# An antibody Fv against a glutaredoxin domain-containing protein

An arginine on one helix of the target, a glutaredoxin domain-containing protein, meets both the VH and VL domains of the starting antibody Fv. Every structure and binding outcome described here comes from computation, and none from measurement.

Target sequence: MNFTVYSKDGCPYCDRIKQVLTLAKLQHVVYDLNTDFNRQEFYEEFGNGATFPQVTCNGKKLGGCTDTVHYLREHNFV

Starting Fv: VH: EVQLQESGPSLVKPSQTLSLTCSVTGVSITNRFWNWIRKFPGNKFEYMGYIFVEGLTEYNPSLKSRISFTRDTSKNQFYLKLNSVTTEDTATYYCAIGIMNIWGAGTTVTVSS VL: DVVMTQSPVSLPVSLGDQASISCRSSQSLQKNNESTYLHWFLQKPGQSPKLLIYKVSERYSGVPDRFSGSGSGTDFTFKISRVEAEDLGVYFCFQYSLDTSTFGGGTKLEIK

This is the structural model for those sequences.
């Protein structure tokens, strides 16, 4: 299972989901706003009005921090 | 099939610490979310929080100063400790997996002098 | 703090009736583009609670289609299209968030 986190600085929920994935030892990569992508690329991918973070798992869009934690609560992960 | 069973004392004196065990069969407790919930007399439920792994616990803010969760993966058990109990902690205590899709049978704890 | 208020507290029915239970939150459960995590449980006498509906309207595995949920924002409804004897018990709504998670006060479905 491979998670991708689209993150920005000063985002408490971004920090929370990164911490969850790290402590759970779940494989993930973090893409940072203005380092790895810009806002236009973000909105093209996730829609206008999208907020941070955005998380994918094996290419599937999970949503934000709440959505991702609930997904982890719903599913068995390795 | 996944089964959960709560165990611990049925009677605890005020000011003591309540310690409960949830024993799990049919699945490993690693890599899953484990919840504690209690039901007061009068059919009122309170969500107490969860443990996922060490360092990833969430507690109900009203209990945060008195409660802790731990686990023992070698015994496939997870634990609730509630300090400084009062008669208001009298309840049936449940453990549950994940999104609370499977619950234990519950264990009733009375706090009384 | 999110307070969940259920109504009615007691719902007497005849078998075969439609039943409707309301759950209201003290603040909106709608959060940007995220799903709303409002769940419904049933506790039958002498049994552990069972999950029926999650994420407002999704039936949990094995739950009959006579059970349904709907709503948004602060107002949520649980319905049984035709009540059966096995449906009797106490129904609870539950909201999940990263900050707080709270149950409603319960609705007892009973034979009138």
């Amino acid at each position: 299972m491979n998670f991708t986190v689209y993150s920005k600085d000063g985002c408490p929920y971004c920090d929370r989901i990164k911490q969850v994935l790290t402590l759970a030892k779940l494989q993930h990569v973090v893409y940072d706003l203005n380092t790895d992508f810009n806002r236009q690329e973000f909105y093209e991918e996730f829609g206008n009005g999208a907020t941070f973070p955005q998380v994918t798992c094996n290419g599937k869009k999970l949503g934000g921090c709440t959505d991702t934690v609930h997904y982890l609560r719903e599913h068995n992960f390795v | 099939e996944v089964q959960l069973q709560e165990s611990g004392p049925s009677l605890v004196k005020p000011s003591q610490t309540l310690s409960l065990t949830c024993s799990v069969t049919g699945v490993s407790i690693t890599n899953r979310f484990w919840n504690w919930i209690r039901k007061f007399p009068g059919n009122k439920f309170e969500y107490m929080g969860y443990i996922f792994v060490e360092g990833l616990t969430e507690y109900n803010p009203s209990l945060k100063s008195r409660i802790s969760f731990t686990r023992d993966t070698s015994k496939n058990q997870f634990y609730l400790k509630l300090n400084s109990v009062t008669t208001e902690d009298t309840a049936t205590y449940y453990c549950a997996i994940g999104i609370m899709n499977i619950w234990g049978a519950g264990t009733t704890v009375t706090v009384s002098s | 703090d999110v307070v969940m208020t259920q109504s009615p507290v007691s719902l007497p029915v005849s078998l075969g009736d439609q039943a409707s239970i309301s759950c209201r939150s003290s603040q909106s459960l709608q959060k940007n583009n995220e799903s709303t995590y409002l769940h419904w449980f049933l506790q039958k006498p002498g049994q552990s609670p069972k999950l029926l509906i999650y994420k407002v309207s999704e039936r949990y595995s094995g739950v009959p289609d006579r059970f349904s949920g709907s709503g948004s924002g602060t107002d949520f409804t649980f319905k049984i299209s035709r009540v059966e004897a096995e449906d009797l018990g106490v129904y609870f709504c539950f909201q999940y968030s990263l900050d707080t998670s709270t149950f409603g006060g319960g609705t007892k479905l009973e034979i009138k």

Numbering is sequential along each chain. Binder residues are marked VH or VL, and unmarked residues belong to the target. The arginine is R73, and its helix also carries C65, T66, D67, H70 and E74. Each step modifies the incumbent, the best design so far, and is judged against it.

Step 1. Predicted affinity following VL K31G and VL Y96F is essentially unchanged. In CDR-L3, phenylalanine rests against T66, H70 and R73 as tyrosine does, suggesting that the hydroxyl is dispensable. In CDR-L1, removing the lysine costs only a glancing contact with Y13. The starting design remains the incumbent.

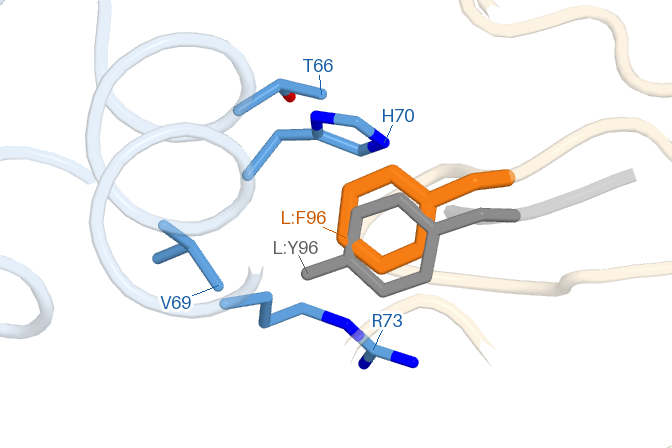
VL Y96F beside T66, V69, H70 and R73, with the old side chain gray, the new one orange and target residues blue. Dashes in these pictures mark polar contacts in a single prediction; the description keeps to bonds found in a majority of the models.

Step 2. Following VL S35K and VL L98Y, the modelled complex is about equally stable, and neither is kept. VL position 35 still bonds to D67 through its backbone, which needs no particular side chain. The tyrosine forfeits the leucine's contacts with Y13, R16, C65, T66 and V69; a new salt bridge from VL K55 to E74 may compensate.

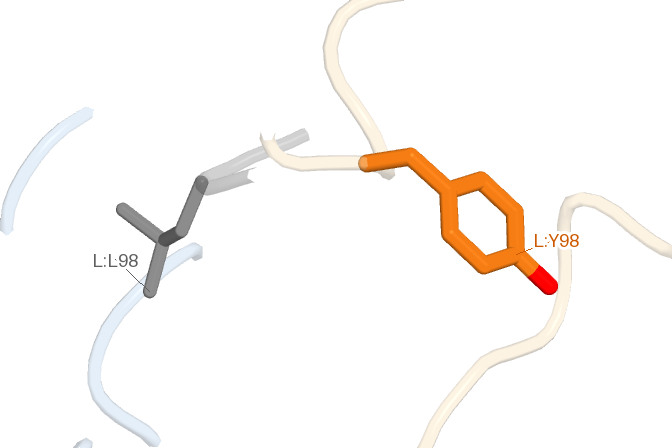
VL L98Y, with the old binder laid onto the new pose.

Step 3. Once VH G98I and VL Y37H are in place, the Fv is predicted to bind far more loosely, and the pair is dropped. In the incumbent, the CDR-H3 glycine's backbone bonds to R73, while the CDR-L1 tyrosine covers T66 and H70 and hydrogen-bonds to D67. The variant cannot be placed reliably, so crowding by isoleucine and histidine's shorter reach are only possible causes.

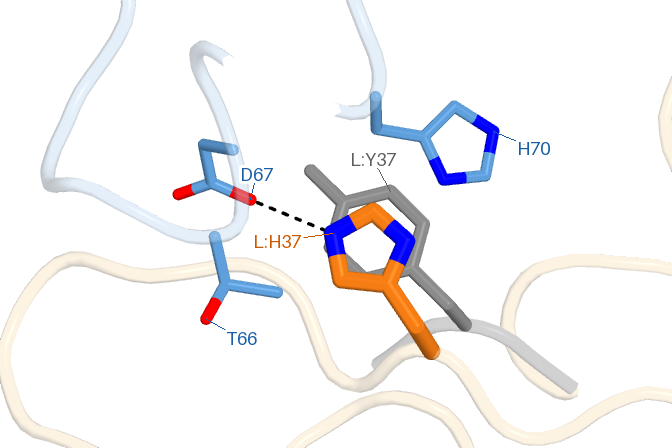
VL Y37H with T66, D67 and H70.

Step 4. Computed affinity following VL E34K and VL Y37S turns out lower, and the incumbent stands. The CDR-L1 glutamate bonds to the backbone of C65, T66 and D67 at the helix's start, where exposed amide groups typically welcome a negative charge. Lysine merely touches D67. Serine exchanges the tyrosine's contacts for a bond to E74, and the pose shifts. Either substitution could be responsible.

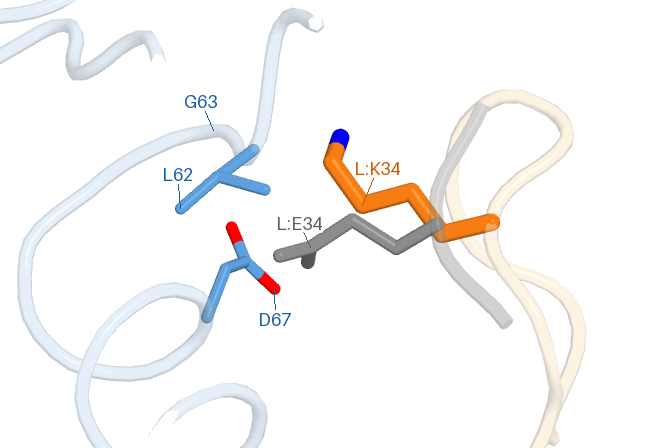
VL E34K near L62, G63 and D67, with the old binder laid onto the new pose.

Step 5. Following VH F33P and VH L56R, the predicted complex is less stable, so both are discarded. The CDR-H1 ring lies across V69, L72 and R73, whereas proline meets N76 and V78. In CDR-H2, arginine keeps the leucine's contact with L23 but loses V20. Poorer hydrophobic packing may explain the decline, along with lost bonds from VH N35 and VH Y47 to R73.

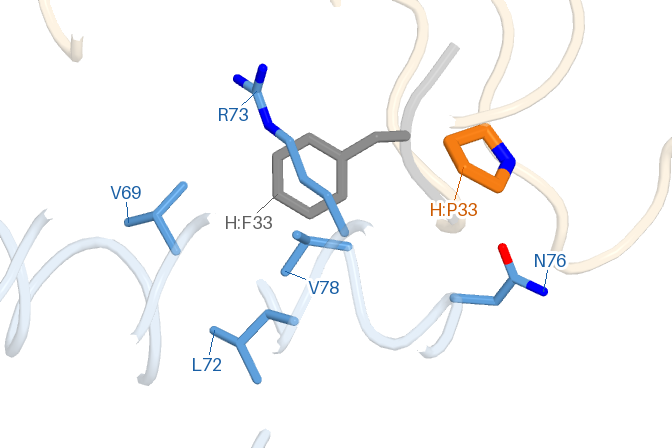
VH F33P among V69, L72, R73, N76 and V78.

Step 6. Once VH I99Y and VL K31M are introduced, the Fv is expected to bind more loosely, and neither is retained. In CDR-H3, tyrosine preserves the isoleucine's contacts with R73 and E74 but not H70, and the same two bonds to R73 disappear. The ring may be too bulky here. Methionine loses the lysine's faint contact with Y13.

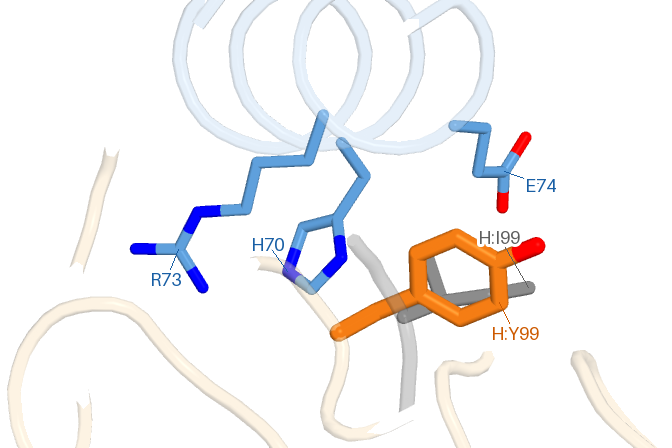
VH I99Y beside H70, R73 and E74.

Step 7. Predicted affinity following VH G55D and VL K31D stays about the same, leaving the incumbent in place. The original residues only graze L23 and Y13, respectively. Neither aspartate engages the target steadily, so these peripheral positions appear to tolerate charge.

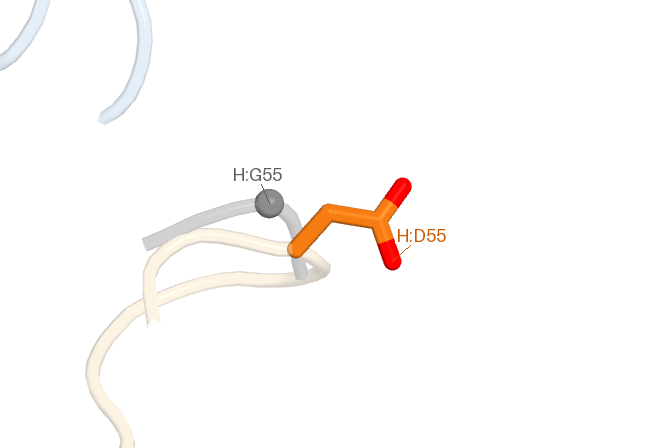
The site of VH G55D.

Step 8. Following VH I99L and VL S35L, the modelled complex is about as stable as before, and the incumbent is unchanged. VH L99 reproduces the isoleucine's packing against H70, R73 and E74, as suits an aliphatic group of equal size. VL L35 retains the backbone bond to D67.

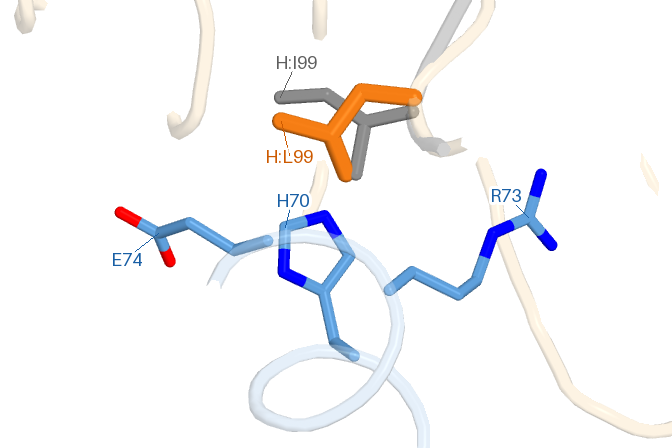
VH I99L beside H70, R73 and E74.

Step 9. Once VL S35G and VL Y96E are in place, the Fv is predicted to bind more tightly. Glutamate gives up the tyrosine's contact with T66, still touches H70, and forms a salt bridge with R73. Glycine keeps the backbone bond to D67. Charge pairing plausibly outweighs the bonds lost from VH Y47 to R73 and VL H39 to H70, although neither substitution is tested alone. This variant becomes the incumbent.

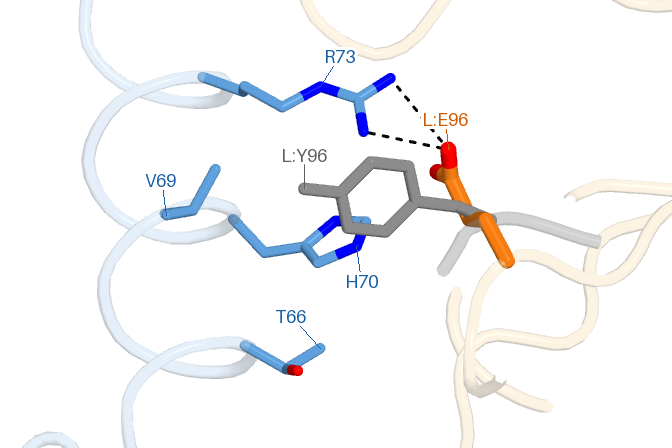
VL Y96E with T66, V69, H70 and R73.

Step 10. Computed affinity following VH W34L and VH M100A turns out higher, and both are carried forward. VH position 34, in CDR-H1, has no steady target contact before or after, and in CDR-H3 the alanine only brushes R73, which methionine does not engage. Direct contacts do not explain the gain. The loops may settle differently, since VH R32 and VH F33 now reach V78, and VH F52 reaches V20.

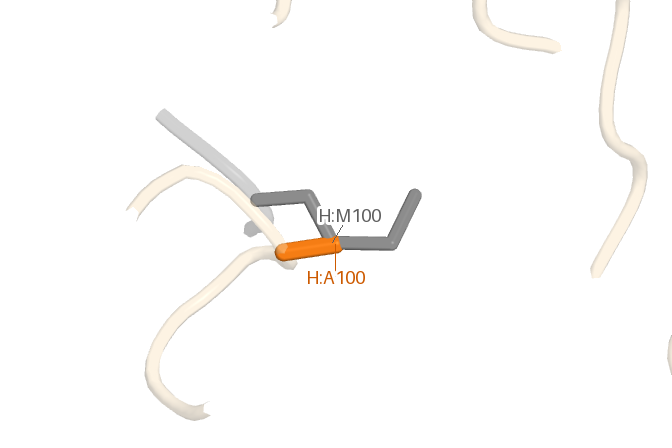
The site of VH M100A.

Step 11. Following VH V53N and VL K31H, the predicted complex is about equally stable, and neither is kept. The CDR-H2 asparagine lies against L23 as valine does. VL K31 hydrogen-bonds to Y13 in the present incumbent, and histidine supplies an equivalent bond.

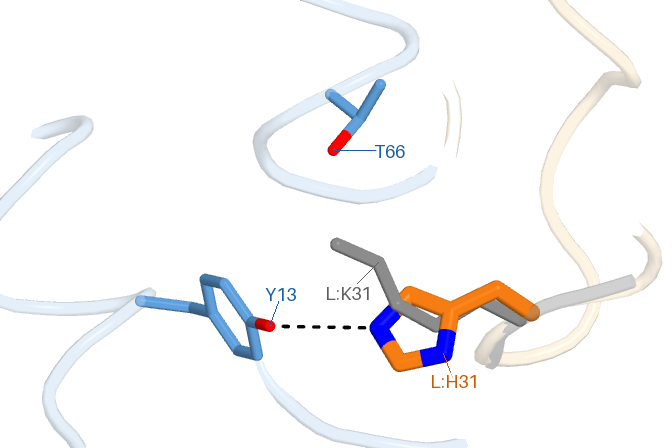
VL K31H near Y13 and T66.

Step 12. Once VL E34N and VL Y37D are introduced, the Fv is expected to bind far more loosely, and the incumbent stays. No dependable pose emerges. By inference, asparagine lacks the glutamate's charge and reach toward the backbone of G64 through D67, while aspartate removes a ring from T66 and H70 and brings a like charge near D67.

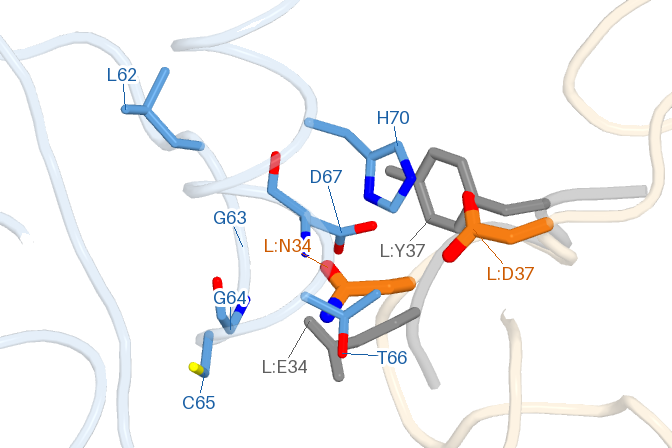
VL E34N and VL Y37D laid onto the earlier design's pose, with L62 through D67 and H70.

Step 13. Predicted affinity following VH Y50V and VL Y37E is much lower, and the pair is rejected. In the incumbent, the CDR-H2 tyrosine bonds to R16 and the VL tyrosine to D67. Valine's side chain cannot hydrogen-bond, and glutamate may repel D67, but the variant's placement is too uncertain to confirm either explanation.

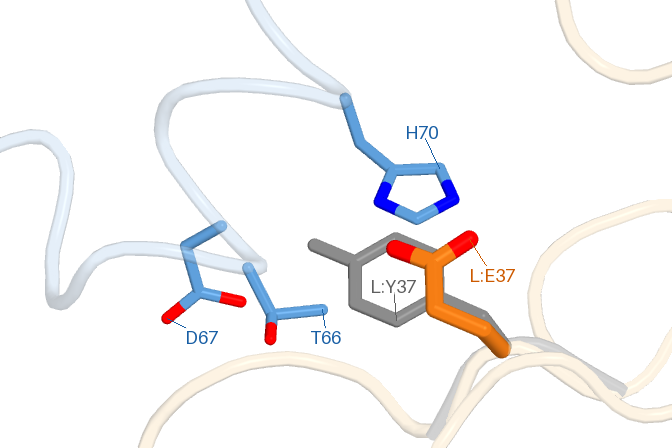
VL Y37E laid onto the earlier design's pose, with T66, D67 and H70.

Step 14. Following VH L56F and VL E34P, the modelled complex is far less stable, so the incumbent holds. Phenylalanine keeps the leucine's contacts with R16 and Q19, trading L23 for V20. Proline touches G63 and D67 but makes none of the glutamate's hydrogen bonds at the helix's start, which seems the costlier change.

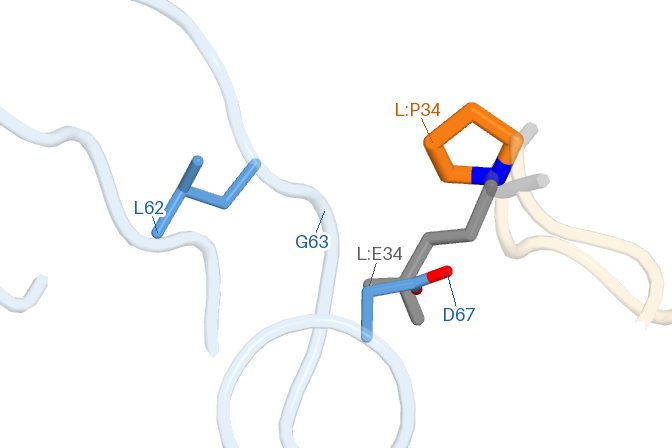
VL E34P near L62, G63 and D67, with the old binder laid onto the new pose.

Step 15. Once VL N32V and VL K55N are in place, the Fv is predicted to bind much more loosely, and both are set aside. Valine loses the backbone hydrogen bond with T51, and nearby VL E34 loses its bonds to G64 and C65. The CDR-L2 asparagine bonds to E74, which the lysine only skims. CDR-L1 may be disturbed, though VL E34 sheds some bonds without evident penalty in steps 1 and 8.

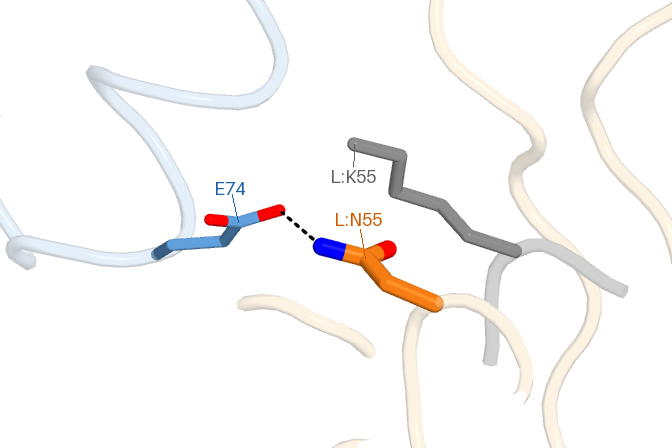
VL K55N beside E74.

Step 16. Computed affinity following VH F52I and VL E34H turns out far lower, and neither is retained. Isoleucine loses the CDR-H2 ring's hydrophobic contacts with V20, A24 and V78. Histidine lies against L62 and G63, and the glutamate's network gives way to a backbone bond with D67. VH G98 also loses its bond to R73, so both domains may share in the decline.

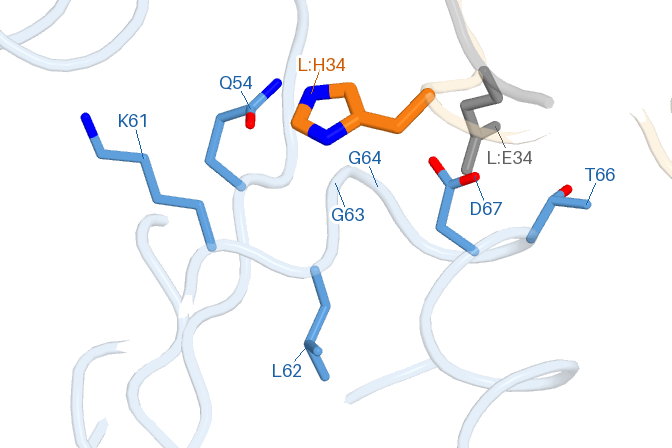
VL E34H among Q54, K61, L62, G63, G64, T66 and D67.

The best design is the incumbent from step 10, carrying VH W34L, VH M100A, VL S35G and VL Y96E. It is predicted to bind far better than the starting Fv, and its interface is modelled with confidence.

Final Fv: VH: EVQLQESGPSLVKPSQTLSLTCSVTGVSITNRFLNWIRKFPGNKFEYMGYIFVEGLTEYNPSLKSRISFTRDTSKNQFYLKLNSVTTEDTATYYCAIGIANIWGAGTTVTVSS VL: DVVMTQSPVSLPVSLGDQASISCRSSQSLQKNNEGTYLHWFLQKPGQSPKLLIYKVSERYSGVPDRFSGSGSGTDFTFKISRVEAEDLGVYFCFQESLDTSTFGGGTKLEIK

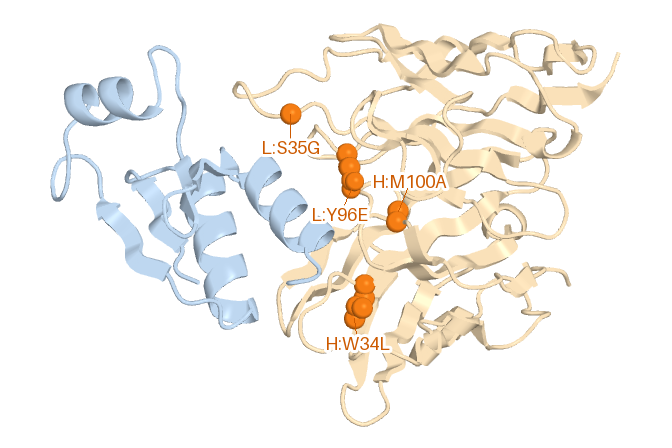
The whole final complex, with the target pale blue, the binder pale orange and side chains that differ from the start as orange spheres.

The predictions favor a binder that holds the R73 helix at both ends with glutamates: VL E34 against the backbone at its start, and VL E96 paired with the arginine. Between them, they favor tyrosine at VL 37, covering T66 and H70 and bonding to D67. Glycine at VH 98 and isoleucine or leucine at VH 99 suit the space beside R73, while the aromatic rings of VH F33 and VH F52 cover the hydrophobic patch around V20 and V78. Smaller side chains at VH 34 and VH 100 are favored as a pair, and VL 31 and VL 35 tolerate variety.

The predictions argue against replacing VL E34, placing short or acidic residues at VL 37, removing the rings at VH 33, VH 50 or VH 52, enlarging VH 98 or VH 99, and changing VL N32 together with VL K55. All these cautions rest on paired substitutions, and those for VL E34 and VL Y37 have the most repeated support.